Nanobody substitutions against a bacterial cupin type-2 domain-containing protein

Target sequence: MAISHTAPGQPVDALPTGSSDSPERTSALFKSKDLEVMRLILKSGSSLPPHKVPGEITIHCLAGSISVTASGATHILRTGQLSFLLGNTVHDVVALEDTVALVTVAINK

Starting nanobody (VHH) sequence: QLQLVESGGGLVQAGGSMRLSCAASRNVYDYEMGWHRQAPGKQRELVAKIFFSFTYDADSVKGRFTISRDNTKNTVYLQMNSLKVEDTAVYYCAAKEIDAPRYYWGQGTQVTVSS

The site on this cupin consists mostly of strands, including target R25 to A28, E36, M38, L42, S46, L48, I57, H91, V103 and V105, together with the target loop from P49 to V53. The starting binder meets it with Y29 in CDR1, F51 to T55 in CDR2, and I98 and D99 in CDR3. Numbering is sequential along each chain and follows no antibody scheme.

All structures and outcomes here are computed predictions, plausible but not confirmed by measurement. Each variant is made from the running best, initially the starting nanobody, and compared with it. Residues belong to the binder unless marked as the target's.

1. F52→L and S53→Y alter neighbours in CDR2. F52 lies against target T26, S27, A28, E36 and M38, while S53 hydrogen-bonds to target E36 through both backbone and side chain. Predicted binding is reduced, and the variant has no reliable placement on the target. Leucine may cover the strand surface less well than a flat ring, or tyrosine may be too bulky at 53.

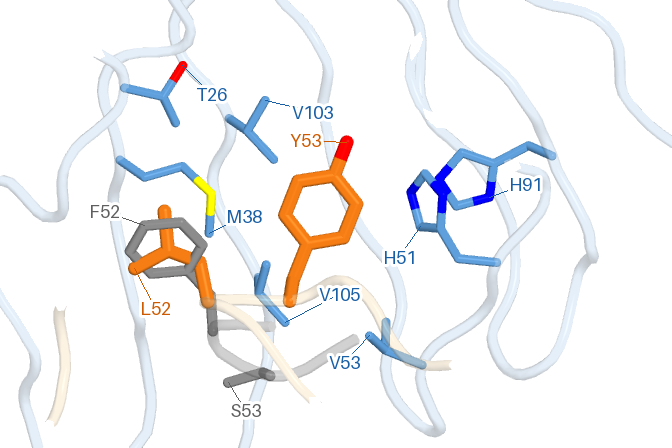
F52→L and S53→Y near target T26, M38 and V105, with old side chains in gray, new ones in orange and target residues in blue. Throughout, dashed lines are the polar contacts of just the one model drawn; the text counts only contacts that most of the models share.

2. F51→H and F52→I replace the ring resting on target H51 and the ring spanning target T26 to A28. This variant is a poorer predicted binder. Its position on the target is uncertain, so no new contacts can be assigned. A more polar ring at 51 and a smaller, branched side chain at 52 could each weaken the nonpolar face of CDR2.

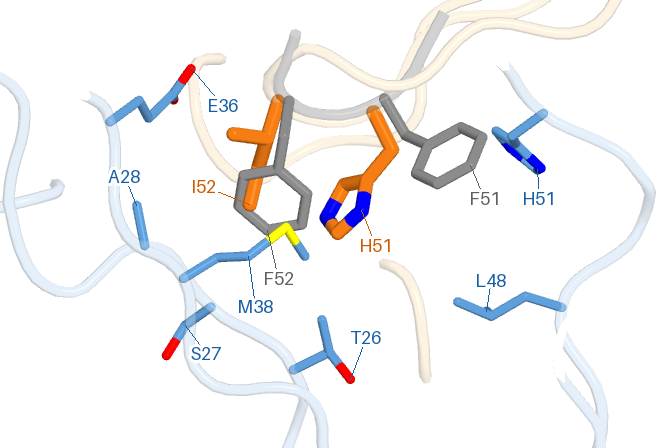
F51→H and F52→I with target T26 to A28, M38, L48 and H51.

3. D99→N and A100→S change CDR3, where D99 hydrogen-bonds to target S46 and A100 has no lasting contact. Predicted binding is essentially unchanged, and the start remains the running best. N99 lies against target R25 and hydrogen-bonds to the backbone of target T26 and I41, while S100 finds no steady partner. The amide seems to trade one polar attachment for another of similar value.

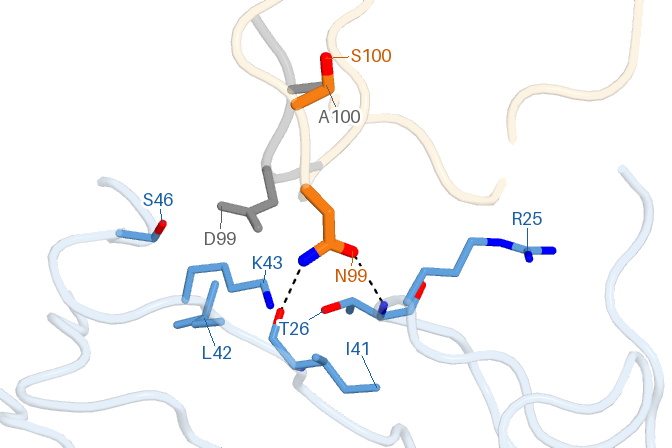
D99→N and A100→S with target R25, T26, I41 and S46.

4. F51→L comes with F54→Q. F51 touches target H51, and F54 sits in a pocket formed by target M38, H51, K52, V53, I57, H91, V103 and V105. The pair reduces predicted binding and leaves no dependable model of the complex. A polar amide is probably ill suited to this largely nonpolar pocket, although losing the ring at 51 may contribute.

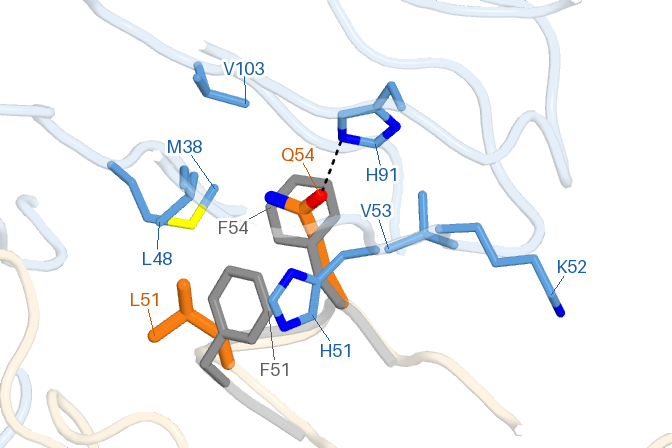
F51→L and F54→Q with target M38, L48, H51, V53 and H91.

5. Y29→L removes a ring that touches target I3 and E36 and hydrogen-bonds to the latter, while F54→Y adds a hydroxyl to the ring in the pocket. The result is a poorer predicted binder whose placement is unresolved. Leucine cannot supply the tyrosine's hydrogen bond, and the pocket may lack room or a partner for a hydroxyl. Either could account for the loss.

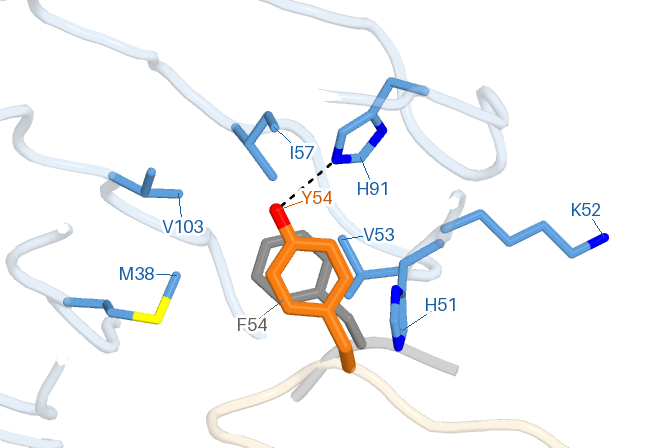
F54→Y among target M38, H51, V53, I57, H91 and V103.

6. E32→L replaces a CDR1 glutamate that only grazes target P49. Predicted binding is improved, and this variant becomes the running best. L32 packs against target P49, and Y56 gains contact with target H51. The gain may come from nonpolar contact with the proline ring, from removing a long acidic side chain beside it, or from both.

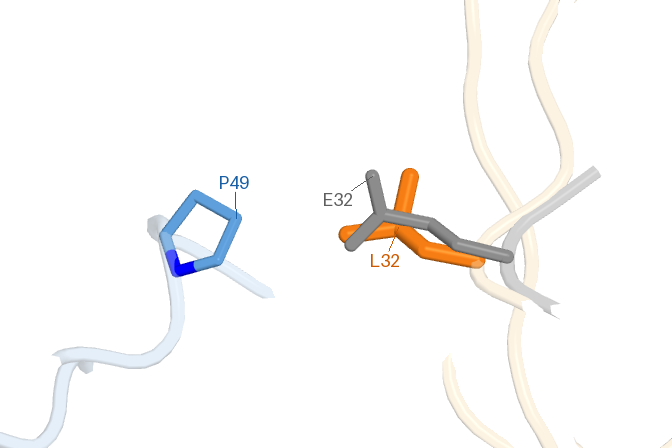
E32→L beside target P49.

7. F52→L is paired with I98→Y. Both original residues touch target T26, and F52 extends across target S27, A28, E36 and M38. Predicted binding is greatly reduced, with no trustworthy arrangement of the two proteins. Shrinking one side chain and enlarging the other may spoil their shared fit around target T26.

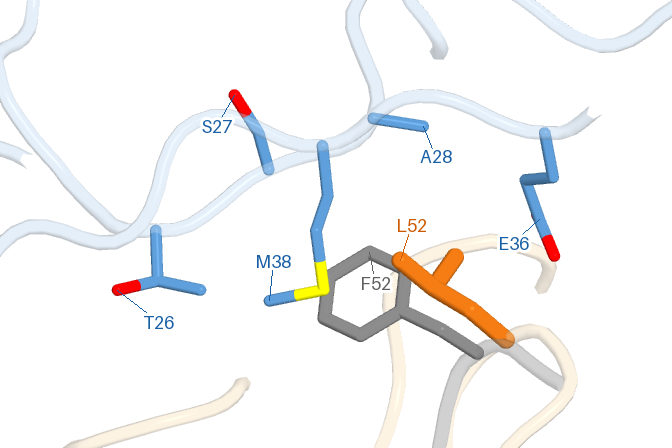
F52→L with target T26, S27, A28, E36 and M38.

8. F51→K exchanges a ring that contacts target L48 and H51 in the running best for a flexible, positively charged chain. The variant is a much poorer predicted binder, and its contacts cannot be read with confidence. This lone substitution ties the loss to position 51, where lysine probably gives up ring packing and brings a charge against a nonpolar surface.

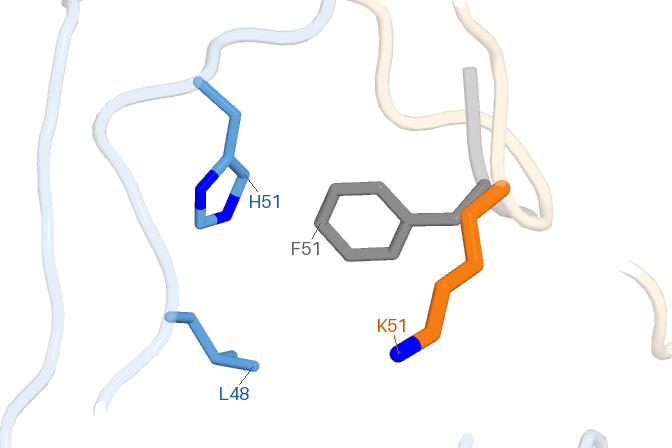
F51→K beside target L48 and H51.

9. D30→E lengthens an acid that forms a salt bridge with target R25, and Y56→G removes a ring lying on target P50 and H51. Together they give a better predicted binder, and both are carried forward. E30 rests on target S27 and hydrogen-bonds to the backbone of target A28, while G56 only brushes target P50. D99 shifts from target L42 and S46 to target R25, and F54 loses contact with target M38. Glutamate's extra reach plausibly helps, but its effect cannot be separated from that of the glycine.

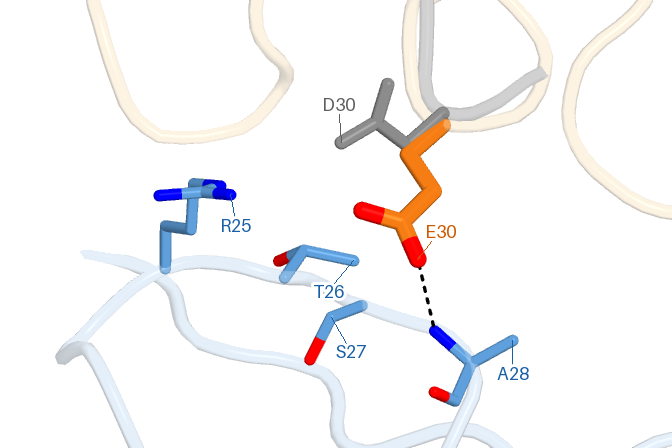
D30→E with target R25, T26, S27 and A28.

10. F52→L and I98→V shrink two nonpolar side chains. F52 covers target T26 to A28, E36 and M38, and I98 now touches target T26 and L48. Predicted binding is sharply reduced, and no convincing complex emerges. Every variant containing F52→L has lost ground, which suggests that the ring matters, though it is never replaced alone.

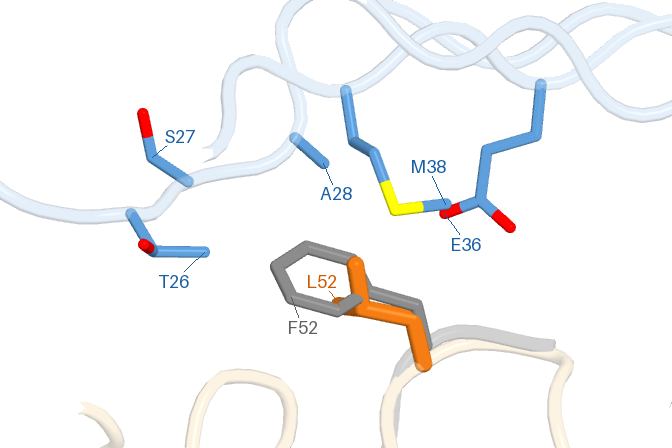
F52→L against target T26 to A28, E36 and M38.

11. Y29→I is combined with G56→P. Y29 packs against target I3 and E36 and hydrogen-bonds to target K31 and E36, whereas G56 hardly reaches target P50. This is a far poorer predicted binder, with no settled position on the target. Isoleucine lacks the hydroxyl for those polar partners, and proline may distort the backbone next to T55, which pairs with the backbone of target K52.

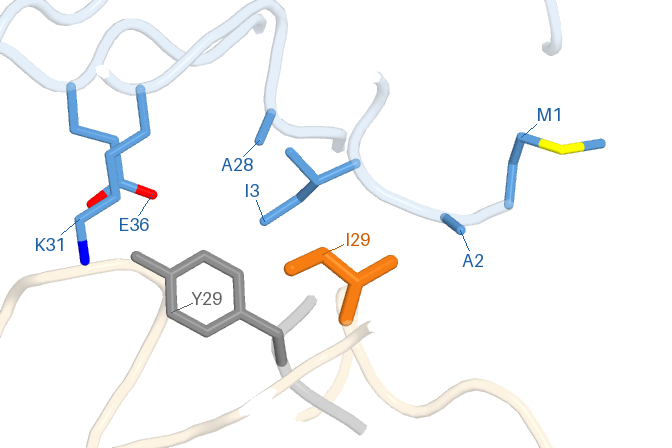
Y29→I with target I3, A28, K31 and E36.

12. S53→M replaces the serine that hydrogen-bonds to target E36, and K96→R changes a CDR3 residue with no stable contact. Predicted binding is improved, so both enter the running best. M53 lies against target E36, V105 and I107, while R96 just skims target S47. D99 gains packing with target L42 and K43 and a hydrogen bond to the latter's backbone. N27 loses contact with target A2, F52 with target E36, and Y29 its bond to target K31. Methionine's reach to nonpolar residues may outweigh the lost hydrogen bonds, although R96 could also help by repositioning CDR3.

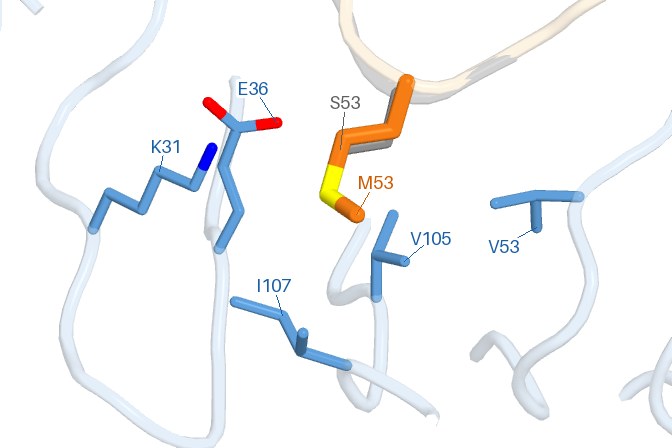
S53→M with target E36, V53, V105 and I107.

13. E30→R reverses the charge of the residue that meets target S27 and the backbone of target A28, and F51→I replaces the ring on target L48 and H51. Predicted binding is much reduced, and the modelled placement is unreliable. Arginine's side chain cannot accept a hydrogen bond as glutamate's does and may be repelled by target R25. Isoleucine may also fail to reproduce the ring's flat contact.

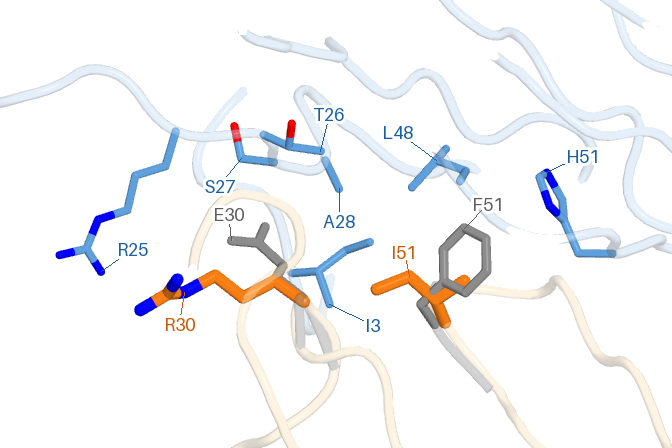
E30→R and F51→I with target R25, S27, A28, L48 and H51.

14. R102→T shortens a CDR3 residue that has no persistent contact with the target. Predicted binding is about the same, and the substitution is not kept. T102 also stays clear of the target, which likely explains why removing the charge matters little.

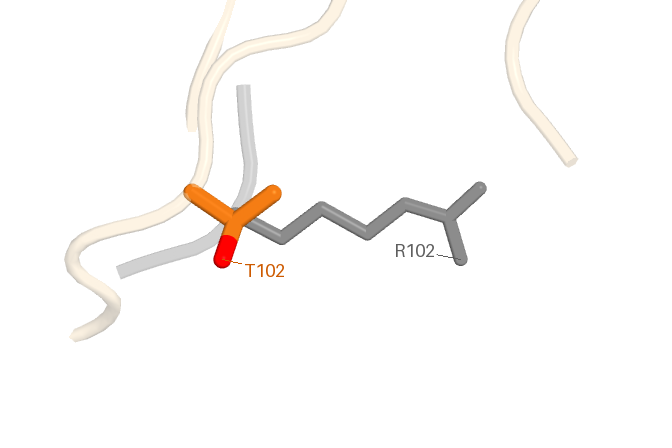
R102→T, with no target residue near enough to be drawn.

15. T55→V is tried together with R102→T. T55 makes a backbone-to-backbone hydrogen bond with target K52, while R102 has no regular partner on the target. The pair leaves predicted binding effectively unchanged, and the running best stands. V55 keeps the bond, and T102 remains out of contact. A main-chain interaction apparently needs no threonine hydroxyl, and valine has a similar branched shape.

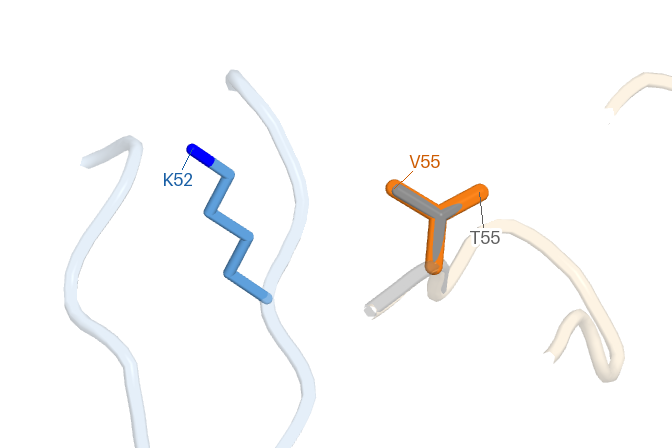
T55→V beside target K52.

16. D99→L replaces an aspartate that touches target L42 and K43 and hydrogen-bonds to target S46 and the backbone of target K43. The outcome is a much poorer predicted binder. L99 packs against target I41 and L42 but makes neither hydrogen bond. Since asparagine is tolerated in variant 3, this position seems to need hydrogen bonding more than the charge itself.

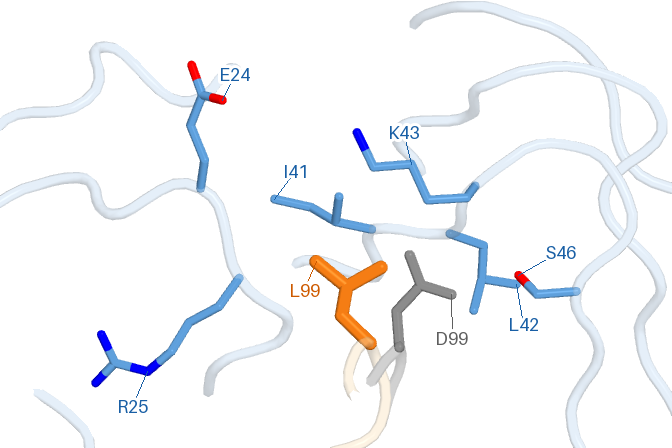
D99→L with target I41, L42, K43 and S46.

17. F54→H changes the ring enclosed by target H51, K52, V53, I57, H91 and V105. Predicted binding is reduced. H54 retains contact only with target H51 and V53. The smaller, more polar ring probably fills the pocket less well, in keeping with the variants that put glutamine or tyrosine here.

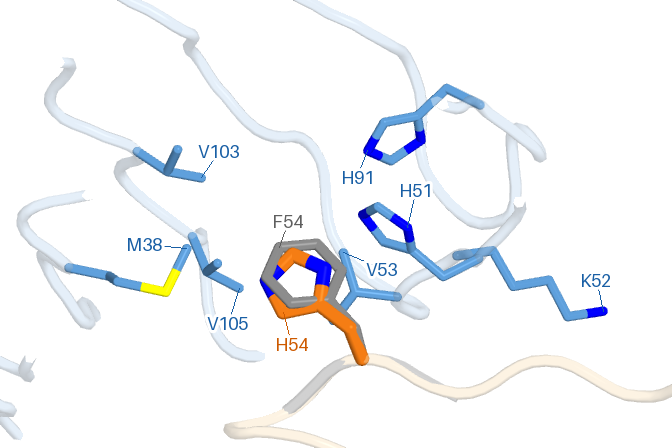
F54→H among target H51, K52, V53, H91 and V105.

18. L32→D and M33→V alter CDR1, where L32 rests on target P49 and M33 has no consistent contact. This variant is a better predicted binder and becomes the running best. Neither new residue steadily touches the target. F54 gains target V103, while K49 loses a hydrogen bond to the backbone of target P50, M53 loses target E36, and I98 loses target L48. These contacts do not readily explain the improvement. Leucine at 32 is evidently dispensable, and an indirect effect on loop shape is possible.

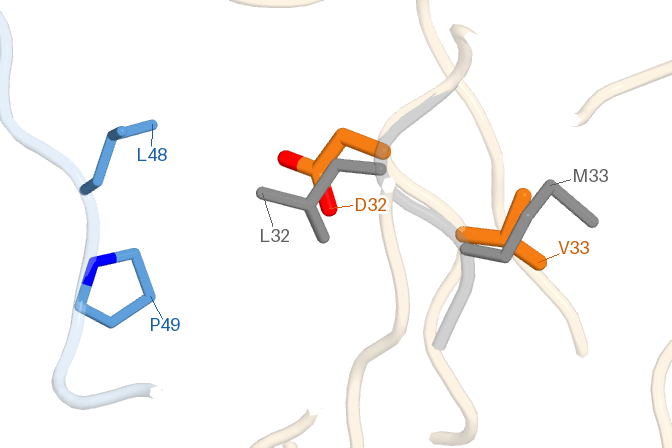
L32→D and M33→V with target L48 and P49.

19. E30→S shortens the residue that lies on target S27 and bonds to the backbone of target A28, and E97→Q neutralizes an acid at the edge of target R25. Predicted binding is greatly reduced. S30 only grazes target T26, while Q97 packs and hydrogen-bonds with target R25. F51, M53 and I98 gain contact with target M38, E36 and L48 respectively, but D99 loses its hold on target L42, K43 and S46. The added contacts apparently cannot make up for the polar attachments lost at 30 and 99, and either substitution could be responsible.

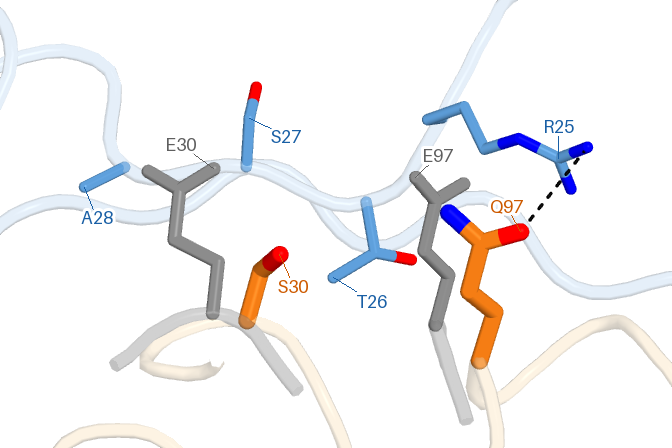
E30→S and E97→Q with target R25, T26, S27 and A28.

The best design overall is variant 18, a far better predicted binder than the start, with a confidently modelled interface. It carries D30→E, E32→D (by way of leucine), M33→V, S53→M, Y56→G and K96→R.

Final sequence: QLQLVESGGGLVQAGGSMRLSCAASRNVYEYDVGWHRQAPGKQRELVAKIFFMFTGDADSVKGRFTISRDNTKNTVYLQMNSLKVEDTAVYYCAAREIDAPRYYWGQGTQVTVSS

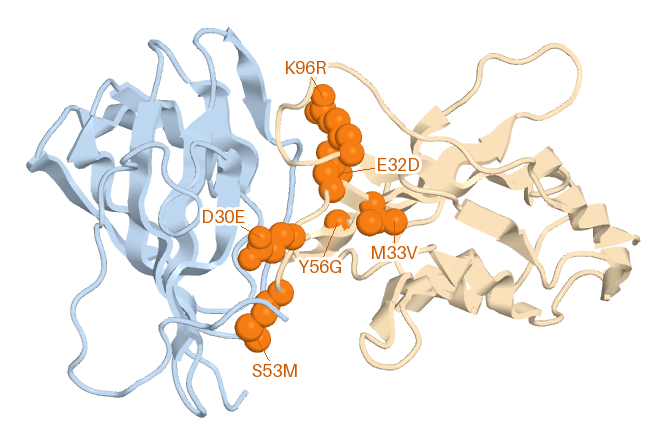
The whole final complex, with the target in pale blue, the binder in pale orange and side chains that differ from the start as orange spheres.

Against this target, the predictions favor an aromatic CDR2 core: F54 in the pocket lined by target H51, V53, I57, H91, V103 and V105, F51 on target L48 and H51, and F52 across target T26 to A28 and M38. Single substitutions support phenylalanine at 51 and 54, while the case for 52 rests on paired changes. Methionine at 53 extends this nonpolar face to target I107. Position 55 bonds to target K52 through its backbone and accepts threonine or valine.

Around that core, the predictions favor hydrogen-bonding side chains: tyrosine at 29 for target E36, glutamate at 30 for the backbone of target A28, and a small polar residue at 99, where aspartate reaches target K43 and S46. Isoleucine at 98 adds nonpolar contact with target T26. The retained substitutions all arrive in pairs, so their individual worth is uncertain, and position 102 appears to matter little. The changes to avoid are smaller or more polar replacements for the CDR2 phenylalanines, and those that give up the hydrogen bonds at 29, 30 or 99, even in exchange for new packing.